# Mutating a minibinder against an Actinokineospora polyketide cyclase family protein

The starting design was a helical minibinder of 63 residues, modelled against a polyketide cyclase / dehydrase and lipid transport protein from Actinokineospora iranica.

Target sequence: MGGGADVGRGGAGGGSEAVGGSGDRRGAAGVGRGDDRQGVGGRGAGIAGRGVECEAHVDAGVRRVWELVTDIELSVRFSEELRRVRWLGGASSPALGARFEGYNHNPMLGDWRTVSHVVDLSAPHTFAWAVVDPDGRFGDTAPDPTAPAATWRFTLTPDGDGTLVRYAVRFGSARSGLTLAVERFPDRAEAIVAGRLDALRASMARTLDGIKAIAEGPTVVAGPA

Starting binder: MIDIDKMTEDQKEQAAFYVKLFLEDMSGKYDDEFDKMTIEEKLEILQKDPDIASEVRKIMGNF

Computed backbone of the complex, before any changes:
């Protein structure tokens, strides 16, 4: 299920899926917990606010999980597309307004890069970033993090002796391959969006499984060596 | 040239989905024979039809 669906870019920091999937497949989002807004089947303008959320219980304390989800280089290990990430502008770790760059590869799409802006950071609970198209690949001439292709979010809450990890993506209003696909096949828009959400869900679940395995296991390798 | 052997299963399924959409749009009719193909057969269309491959690449090029 879901093959090349999350062909977007690899991501940075817990956000690998946001930057690893197709340009913005996992890279577009809105806000709210609902996955659905009325009118998605109407026209391409209807994809904003659509998204998907996954969750997992992790048998590790919140701070341990926090260190993993905010390590943008960890996401390279789980993404099928993200090859490299780096903080920009002199940043070396998460901070509100900090930016990071992702370099992605997909056999179908080739290489592309993304830029993500940290838009919410409340340690050790919330880490969110907005993804933009720095190169104008889909026609945007002035990337704007307040109207992104997607917003990604990790939310951590205590859950018994462990942590409940919620991982979400919401499409924003910027152009993307998804908006182009819906514009090309308006009569198929609902199937296109549903398929993209299914692929995002599968990719995000793999990332959560990876984070869970590392958090619950020994600290053998990973980037922190 | 698209290297199908390097695609993940999720990538293959998404590409195949769009190949179907383009074929049906180009022919104007439902493609029952496409649905019966293996995933490998579906993706061979990308290797053999550069126009479809180009169109699929445009819309799969997301962030």
């Amino acid at each position: 299920m879901g093959g090349g669906a999350d062909v977007g870019r690899g991501g940075a920091g817990g956000g690998s899926e946001a930057v690893g999937g197709s340009g913005d497949r996992r890279g577009a989002a809105g806000v709210g917990r609902g996955d659905d807004r009325q009118g998605v089947g109407g026209r391409g303008a209807g994809i904003a606010g659509r998204g998907v959320e996954c969750e997992a219980h992790v048998d590790a304390g919140v701070r341990r999980v926090w260190e993993l989800v905010t390590d943008i280089e960890l996401s390279v290990r789980f993404s099928e597309e993200l090859r490299r990430v780096r903080w920009l502008g002199g940043a070396s770790s998460p901070a509100l307004g900090a930016r990071f760059e992702g370099y992605n590869h997909n056999p179908m799409l080739g290489d592309w890069r993304t830029v993500s802006h940290v838009v919410d950071l409340s340690a050790p609970h919330t880490f969110a970033w907005a993804v933009v198209d720095p190169d104008g690949r889909f026609g945007d001439t002035a990337p704007d993090p307040t109207a992104p292709a997607a917003t990604w979010r990790f939310t951590l809450t205590p859950d018994g002796d462990g942590t409940l990890v919620r991982y979400a993506v919401r499409f924003g209003s910027a152009r993307s391959g998804l908006t182009l696909a819906v514009e090309r096949f308006p009569d198929r828009a609902e199937a296109i969006v549903a398929g993209r959400l299914d692929a995002l869900r599968a990719s995000m679940a793999r990332t959560l499984d990876g984070i869970k395995a590392i958090a619950e296991g020994p600290t053998v390798v990973a980037g922190p060596a | 040239m698209i290297d199908i052997d390097k695609m993940t299963e999720d990538q293959k399924e998404q590409a195949a989905f769009y190949v179907k959409l383009f074929l049906e749009d180009m022919s104007g009719k439902y493609d029952d024979e496409f649905d019966k193909m293996t995933i490998e057969e579906k993706l061979e269309i990308l290797q053999k039809d550069p126009d479809i491959a180009s169109e699929v690449r445009k819309i799969m090029g997301n962030f």

Binder helix 1 lay against target A181, R184, F185, R188, A191 and I192. Binder I2, L46, V56 and M60 gathered around target M108, and the binder's tail reached target F138 and A149. All structures and binding effects here were predicted, and none came from experiment.

## The chain ends and helix 1

F63N replaced the binder's terminal phenylalanine, which rested on target F138 and A149. The mutant performed on a par with the start in silico and was not kept. N63 found no stable partner, but binder N62 gained a hydrogen bond to the backbone of target L109, perhaps offsetting the loss.

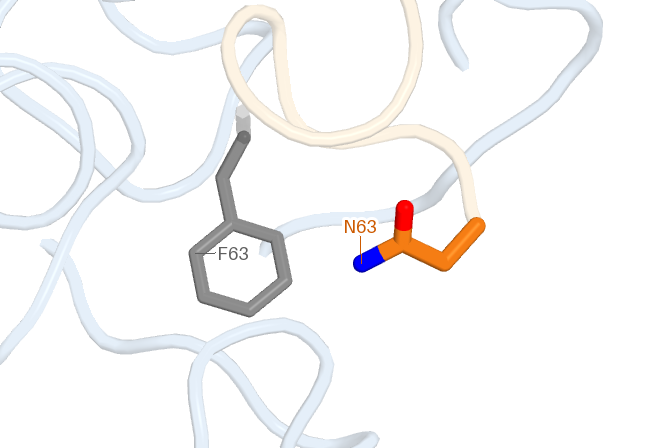
F63N with the old binder laid onto the new pose, old side chain gray and new orange; target residues, blue elsewhere, are too distant to draw. These views use one predicted model apiece and draw its polar contacts as dashes; the text counts only contacts that most of the models share.

F22K put a lysine in place of a ring lying against target R184 and F185. Predicted binding was essentially unchanged, and the start remained the running best. K22 sat near the like-charged target R184, but binder E55 formed a salt bridge to that arginine, possibly compensating.

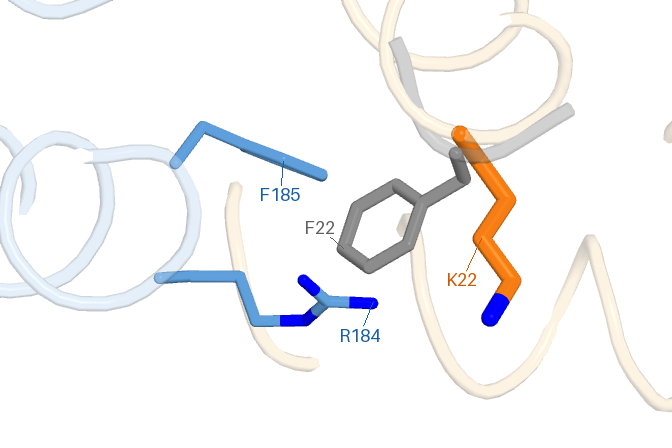
F22K beside target R184 and F185.

I2Y enlarged a side chain touching target M108. This mutant also came out level in silico and was set aside. Y2 still met target M108 in a shifted pose, suggesting that either bulky side chain could cover the methionine.

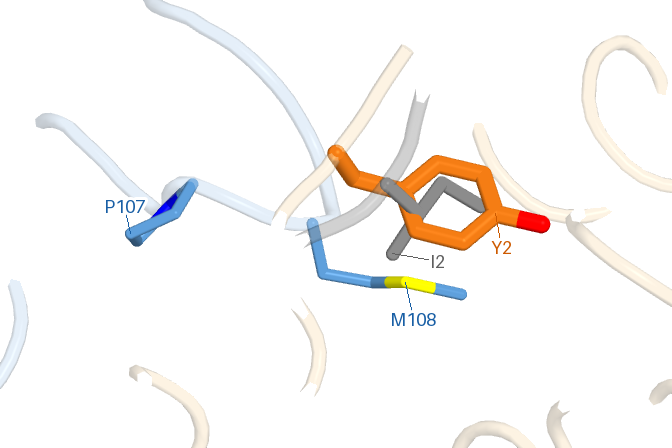
I2Y with target P107 and M108.

D10S removed an aspartate that paired with target R206 but also lay close to target E80. The mutation was predicted to strengthen binding and entered the running best. The pose shifted, and S10 only grazed target M1 and E80. Relieving repulsion between two acids probably outweighed the lost salt bridge.

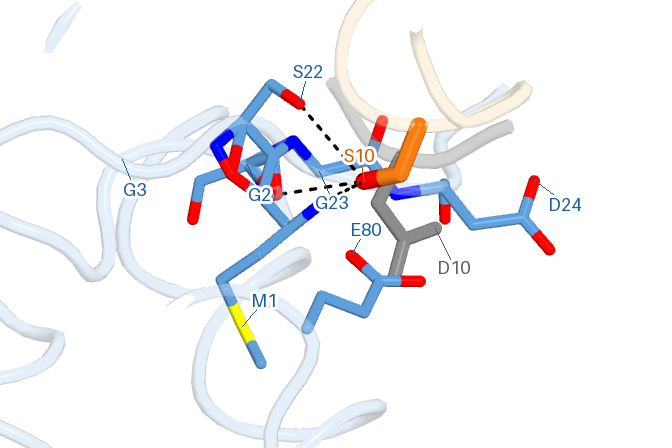
D10S with target residues including M1, D24 and E80.

F17G stripped away a ring that covered target A191 and I192. The mutant underperformed the running best in silico and was dropped. G17 made no lasting contact; lost hydrophobic burial and glycine's low helix propensity were plausible costs, at least in this background.

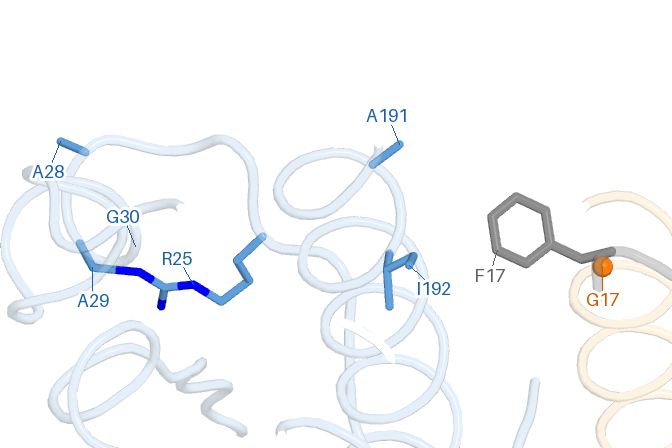
F17G with target residues including A191 and I192.

## Helix surfaces and the arginine patch

E55A removed a helix 4 glutamate with no regular target partner. It was predicted to weaken binding and was not kept. A55 likewise touched nothing steadily, while binder I59 slid from target F185 to R184. Direct contacts did not explain the result.

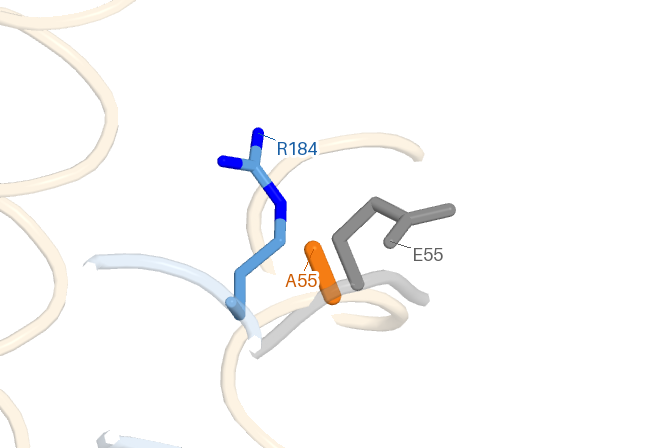
E55A near target R184.

K12Y changed a helix 1 lysine that also lacked a stable target contact. The mutant underperformed by a wide margin in silico. Y12 gained no partner, the pose moved, and binder I59 left target F185. The cause may have been indirect, involving the binder's fold or charge.

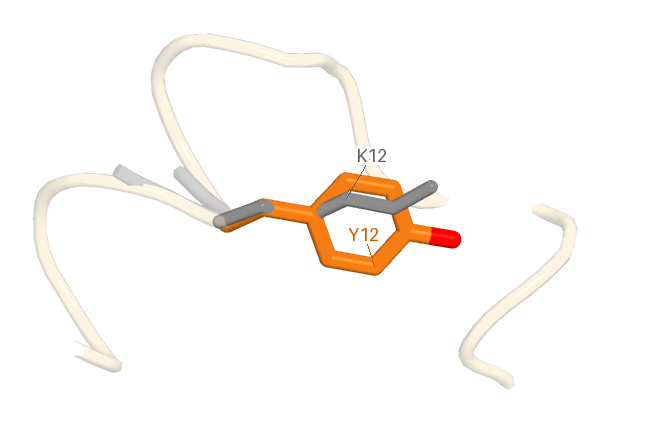
K12Y, with no target residue near enough to draw.

Y18R/D25F/F63V altered three contacting residues. Binder Y18 had touched target A181 and I192 and hydrogen-bonded to R196; binder D25 had paired with target R184 and leaned on F185; binder F63 had by now moved to target V19 and G177. The combination was predicted to weaken binding greatly. The mutant could not be placed reliably, so no single mutation could be blamed, although adding an arginine and removing an acid beside target arginines seemed unfavorable.

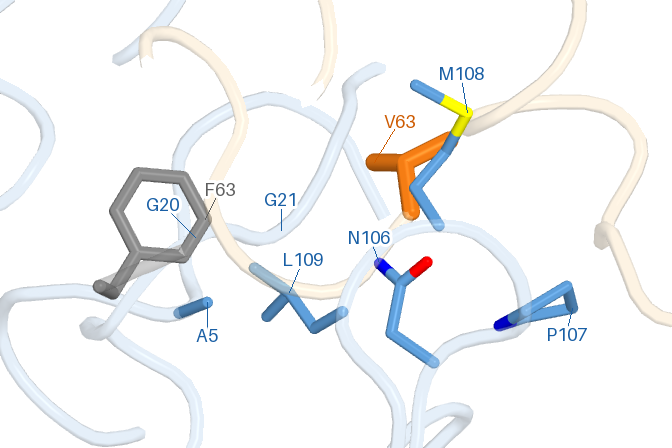
F63V, with the mutant laid onto the earlier pose, near target residues including N106, P107, M108 and L109.

I2L/E24M/D25Y changed the isoleucine on target M108 and the two acids bridging to target R188 and R184, respectively. It too underperformed severely in silico, and its pose was uncertain. Both triple mutants had lost binder D25, which suggested a role for charge pairing, but neither isolated it.

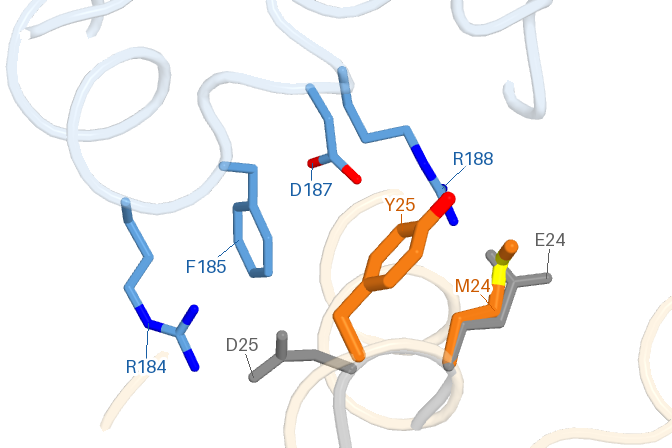
D25Y and E24M, with the mutant laid onto the earlier pose, beside target R184, F185, D187 and R188.

## The tail and the edges of the interface

N62I replaced a tail asparagine that hydrogen-bonded to target R137. Predicted binding weakened, leaving the D10S mutant as the running best. I62 settled against target F138, and binder I59 lost target F185. The new nonpolar contact apparently did not repay the polar one.

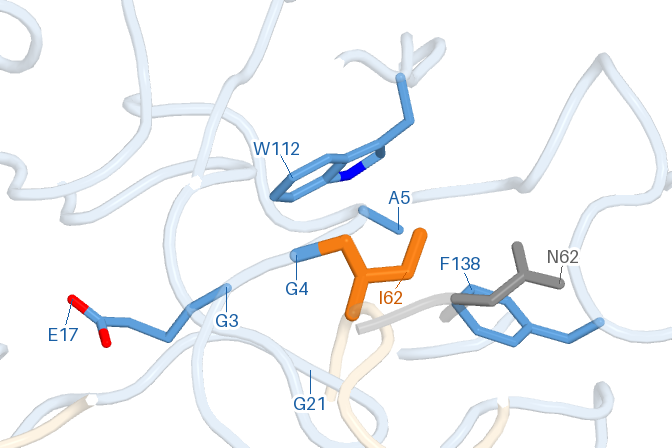
N62I, with the old binder laid onto the new pose, near target residues including W112 and F138.

I2D/K20M/F63N changed the isoleucine on target M108, a lysine without a steady partner, and the ring on target V19 and G177. The mutant underperformed in silico. Neither D2 nor M20 held a contact, and N63 only brushed target L109. Uncovering part of target M108 was one plausible cost, though the three effects could not be separated.

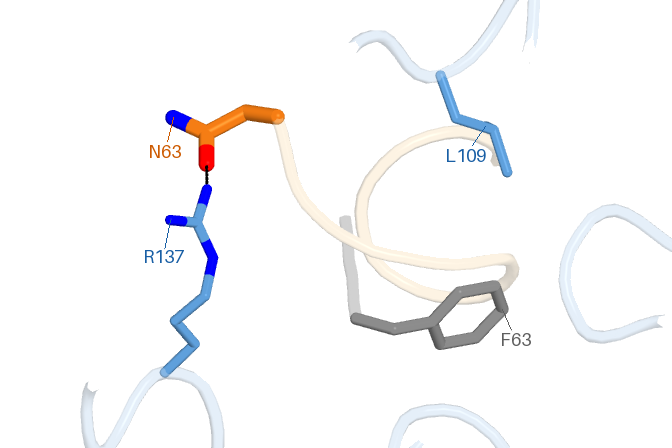
F63N, with the old binder laid onto the new pose, near target L109 and R137.

K12F returned to the helix 1 lysine that had no consistent target contact. It was predicted to weaken binding sharply, and no dependable pose emerged. Both aromatic replacements had now fared very poorly, hinting that the lysine mattered for reasons the contacts did not reveal.

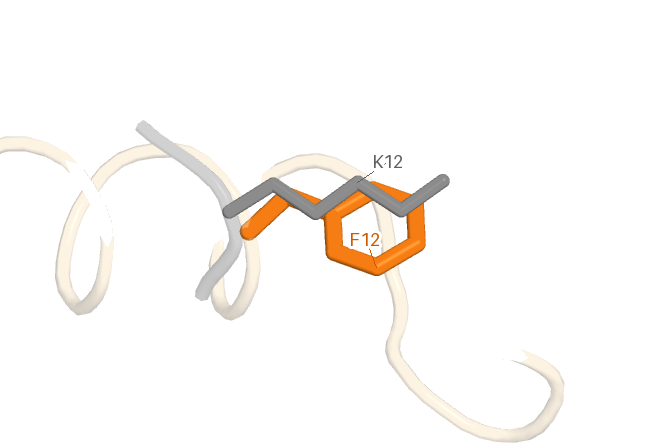
K12F, with no target residue within drawing distance.

K6A/F17G/G61Y changed a lysine grazing target P107, the ring on target A191 and I192, and a glycine skimming target L109 and R137. The mutant outperformed the running best in silico, and all three mutations were carried forward. Y61 lay against target L109, W112, R137 and F138 and hydrogen-bonded to R137, while the backbones of binder I59 and Y61 bonded to target R196. A6 rested on target P107, and G17 had no stable partner.

Tyrosine offers both a ring and a hydroxyl, so filling this aromatic and polar site was a likely source of the gain, though G61Y was never tested alone. F17G, unfavorable by itself, may simply have been tolerated.

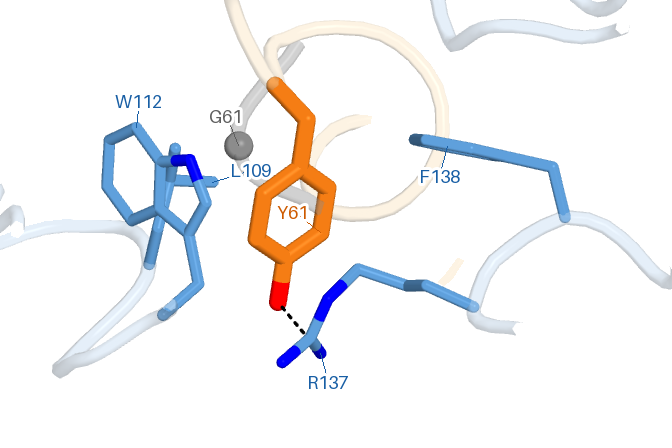
G61Y, with the old binder laid onto the new pose, among target L109, W112, R137 and F138.

## Helix 4 and its neighbors

R57L replaced an arginine that lay along target M108 and L109 and hydrogen-bonded to the M108 backbone. The mutant fell far below the running best in silico and could not be positioned with confidence. Leucine's side chain cannot donate that bond and has less reach, either of which may have mattered.

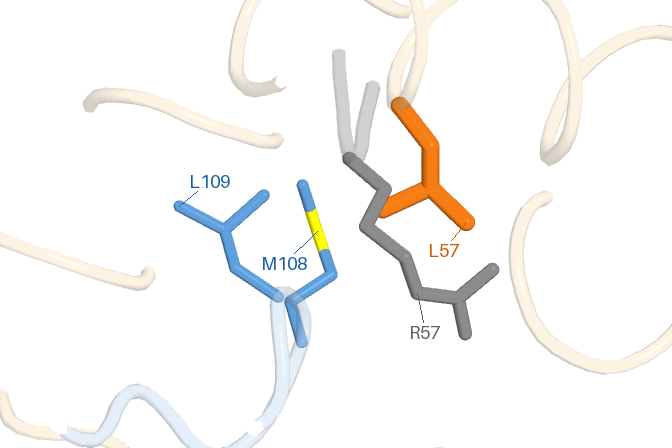
R57L beside target M108 and L109.

I59L reshaped a residue that touched target L180 and A181 and bonded through its backbone to target R196. It was predicted to strengthen binding and joined the running best. L59 kept the same partners, while a shift in pose returned binder Y18 to target A181. Leucine's branching may have fitted better, and it generally suits helices more than isoleucine does.

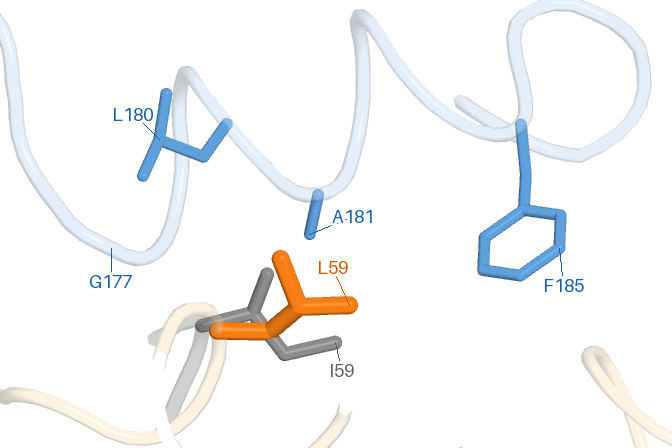
I59L with target G177, L180, A181 and F185.

L21I/Y61W/F63Y made three conservative exchanges. Binder L21 had contacted target F185, R188 and I192; binder Y61 had occupied the site at target W112 and R137; binder F63 had come to lie on target A149, A150, F171, S176 and L178. The set was predicted to weaken binding substantially and was discarded. I21 lost target R188, W61 lost target W112 and the hydrogen bond to R137, and Y63 lost target F171 and L178. Binder L59 also lost its bond to target R196. New backbone bonds to target G177 and A12 apparently did not compensate, suggesting that exact shape mattered at one or more of these sites.

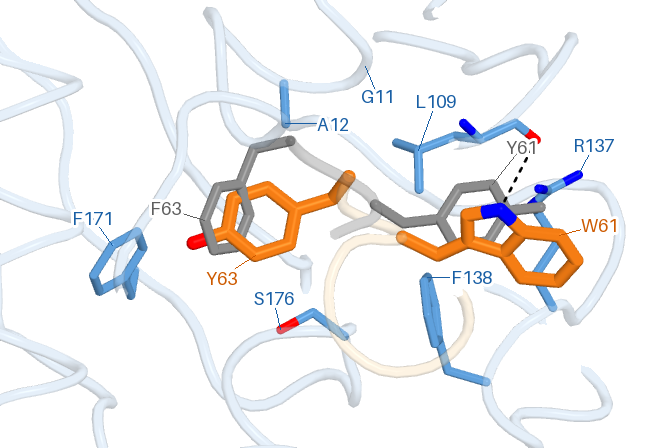
F63Y and Y61W with target residues including A12, L109, R137, F138 and S176.

## The whole interface

The best design carried K6A/D10S/F17G/I59L/G61Y. It far outperformed the start in silico, and its interface was predicted with confidence.

Final binder: MIDIDAMTESQKEQAAGYVKLFLEDMSGKYDDEFDKMTIEEKLEILQKDPDIASEVRKLMYNF

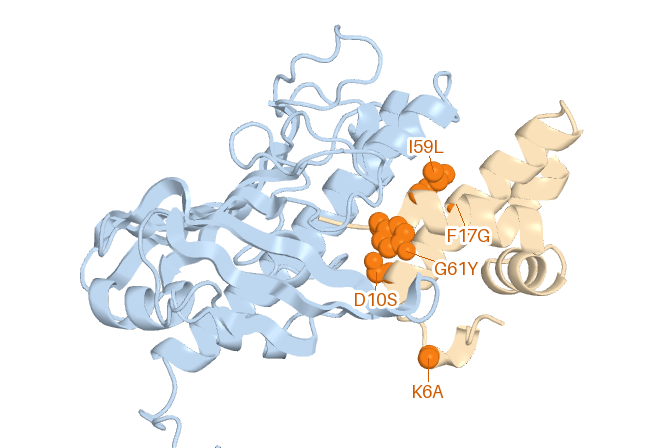
The final complex, with the target pale blue, the binder pale orange and side chains that differ from the start as orange spheres.

The predictions favored nonpolar cover for the target's P107 to L109 loop, supplied by binder I2, A6, M7, L46, V56 and M60 alongside the long side chain of R57. Against the target surface from L180 to R196, they favored aromatic residues at binder positions 18 and 22, leucines at 21 and 59, and an acid at 25 facing target R184. Of these, only the leucine at 59 was shown to help on its own, and position 22 tolerated lysine. In the tail, the preferred design placed tyrosine at 61 by target W112, R137 and F138, and phenylalanine at 63 by target F171 and L178, although that ring had been dispensable in the starting pose.

The predictions also favored a small neutral residue over an acid at binder position 10, near target E80. They argued against aromatics at 12, alanine at 55, leucine at 57 and isoleucine at 62. Less certainly, because the evidence came from combined mutations, they disfavored an acid at 2, loss of the acid at 25, and reshaping positions 21, 61 and 63 together.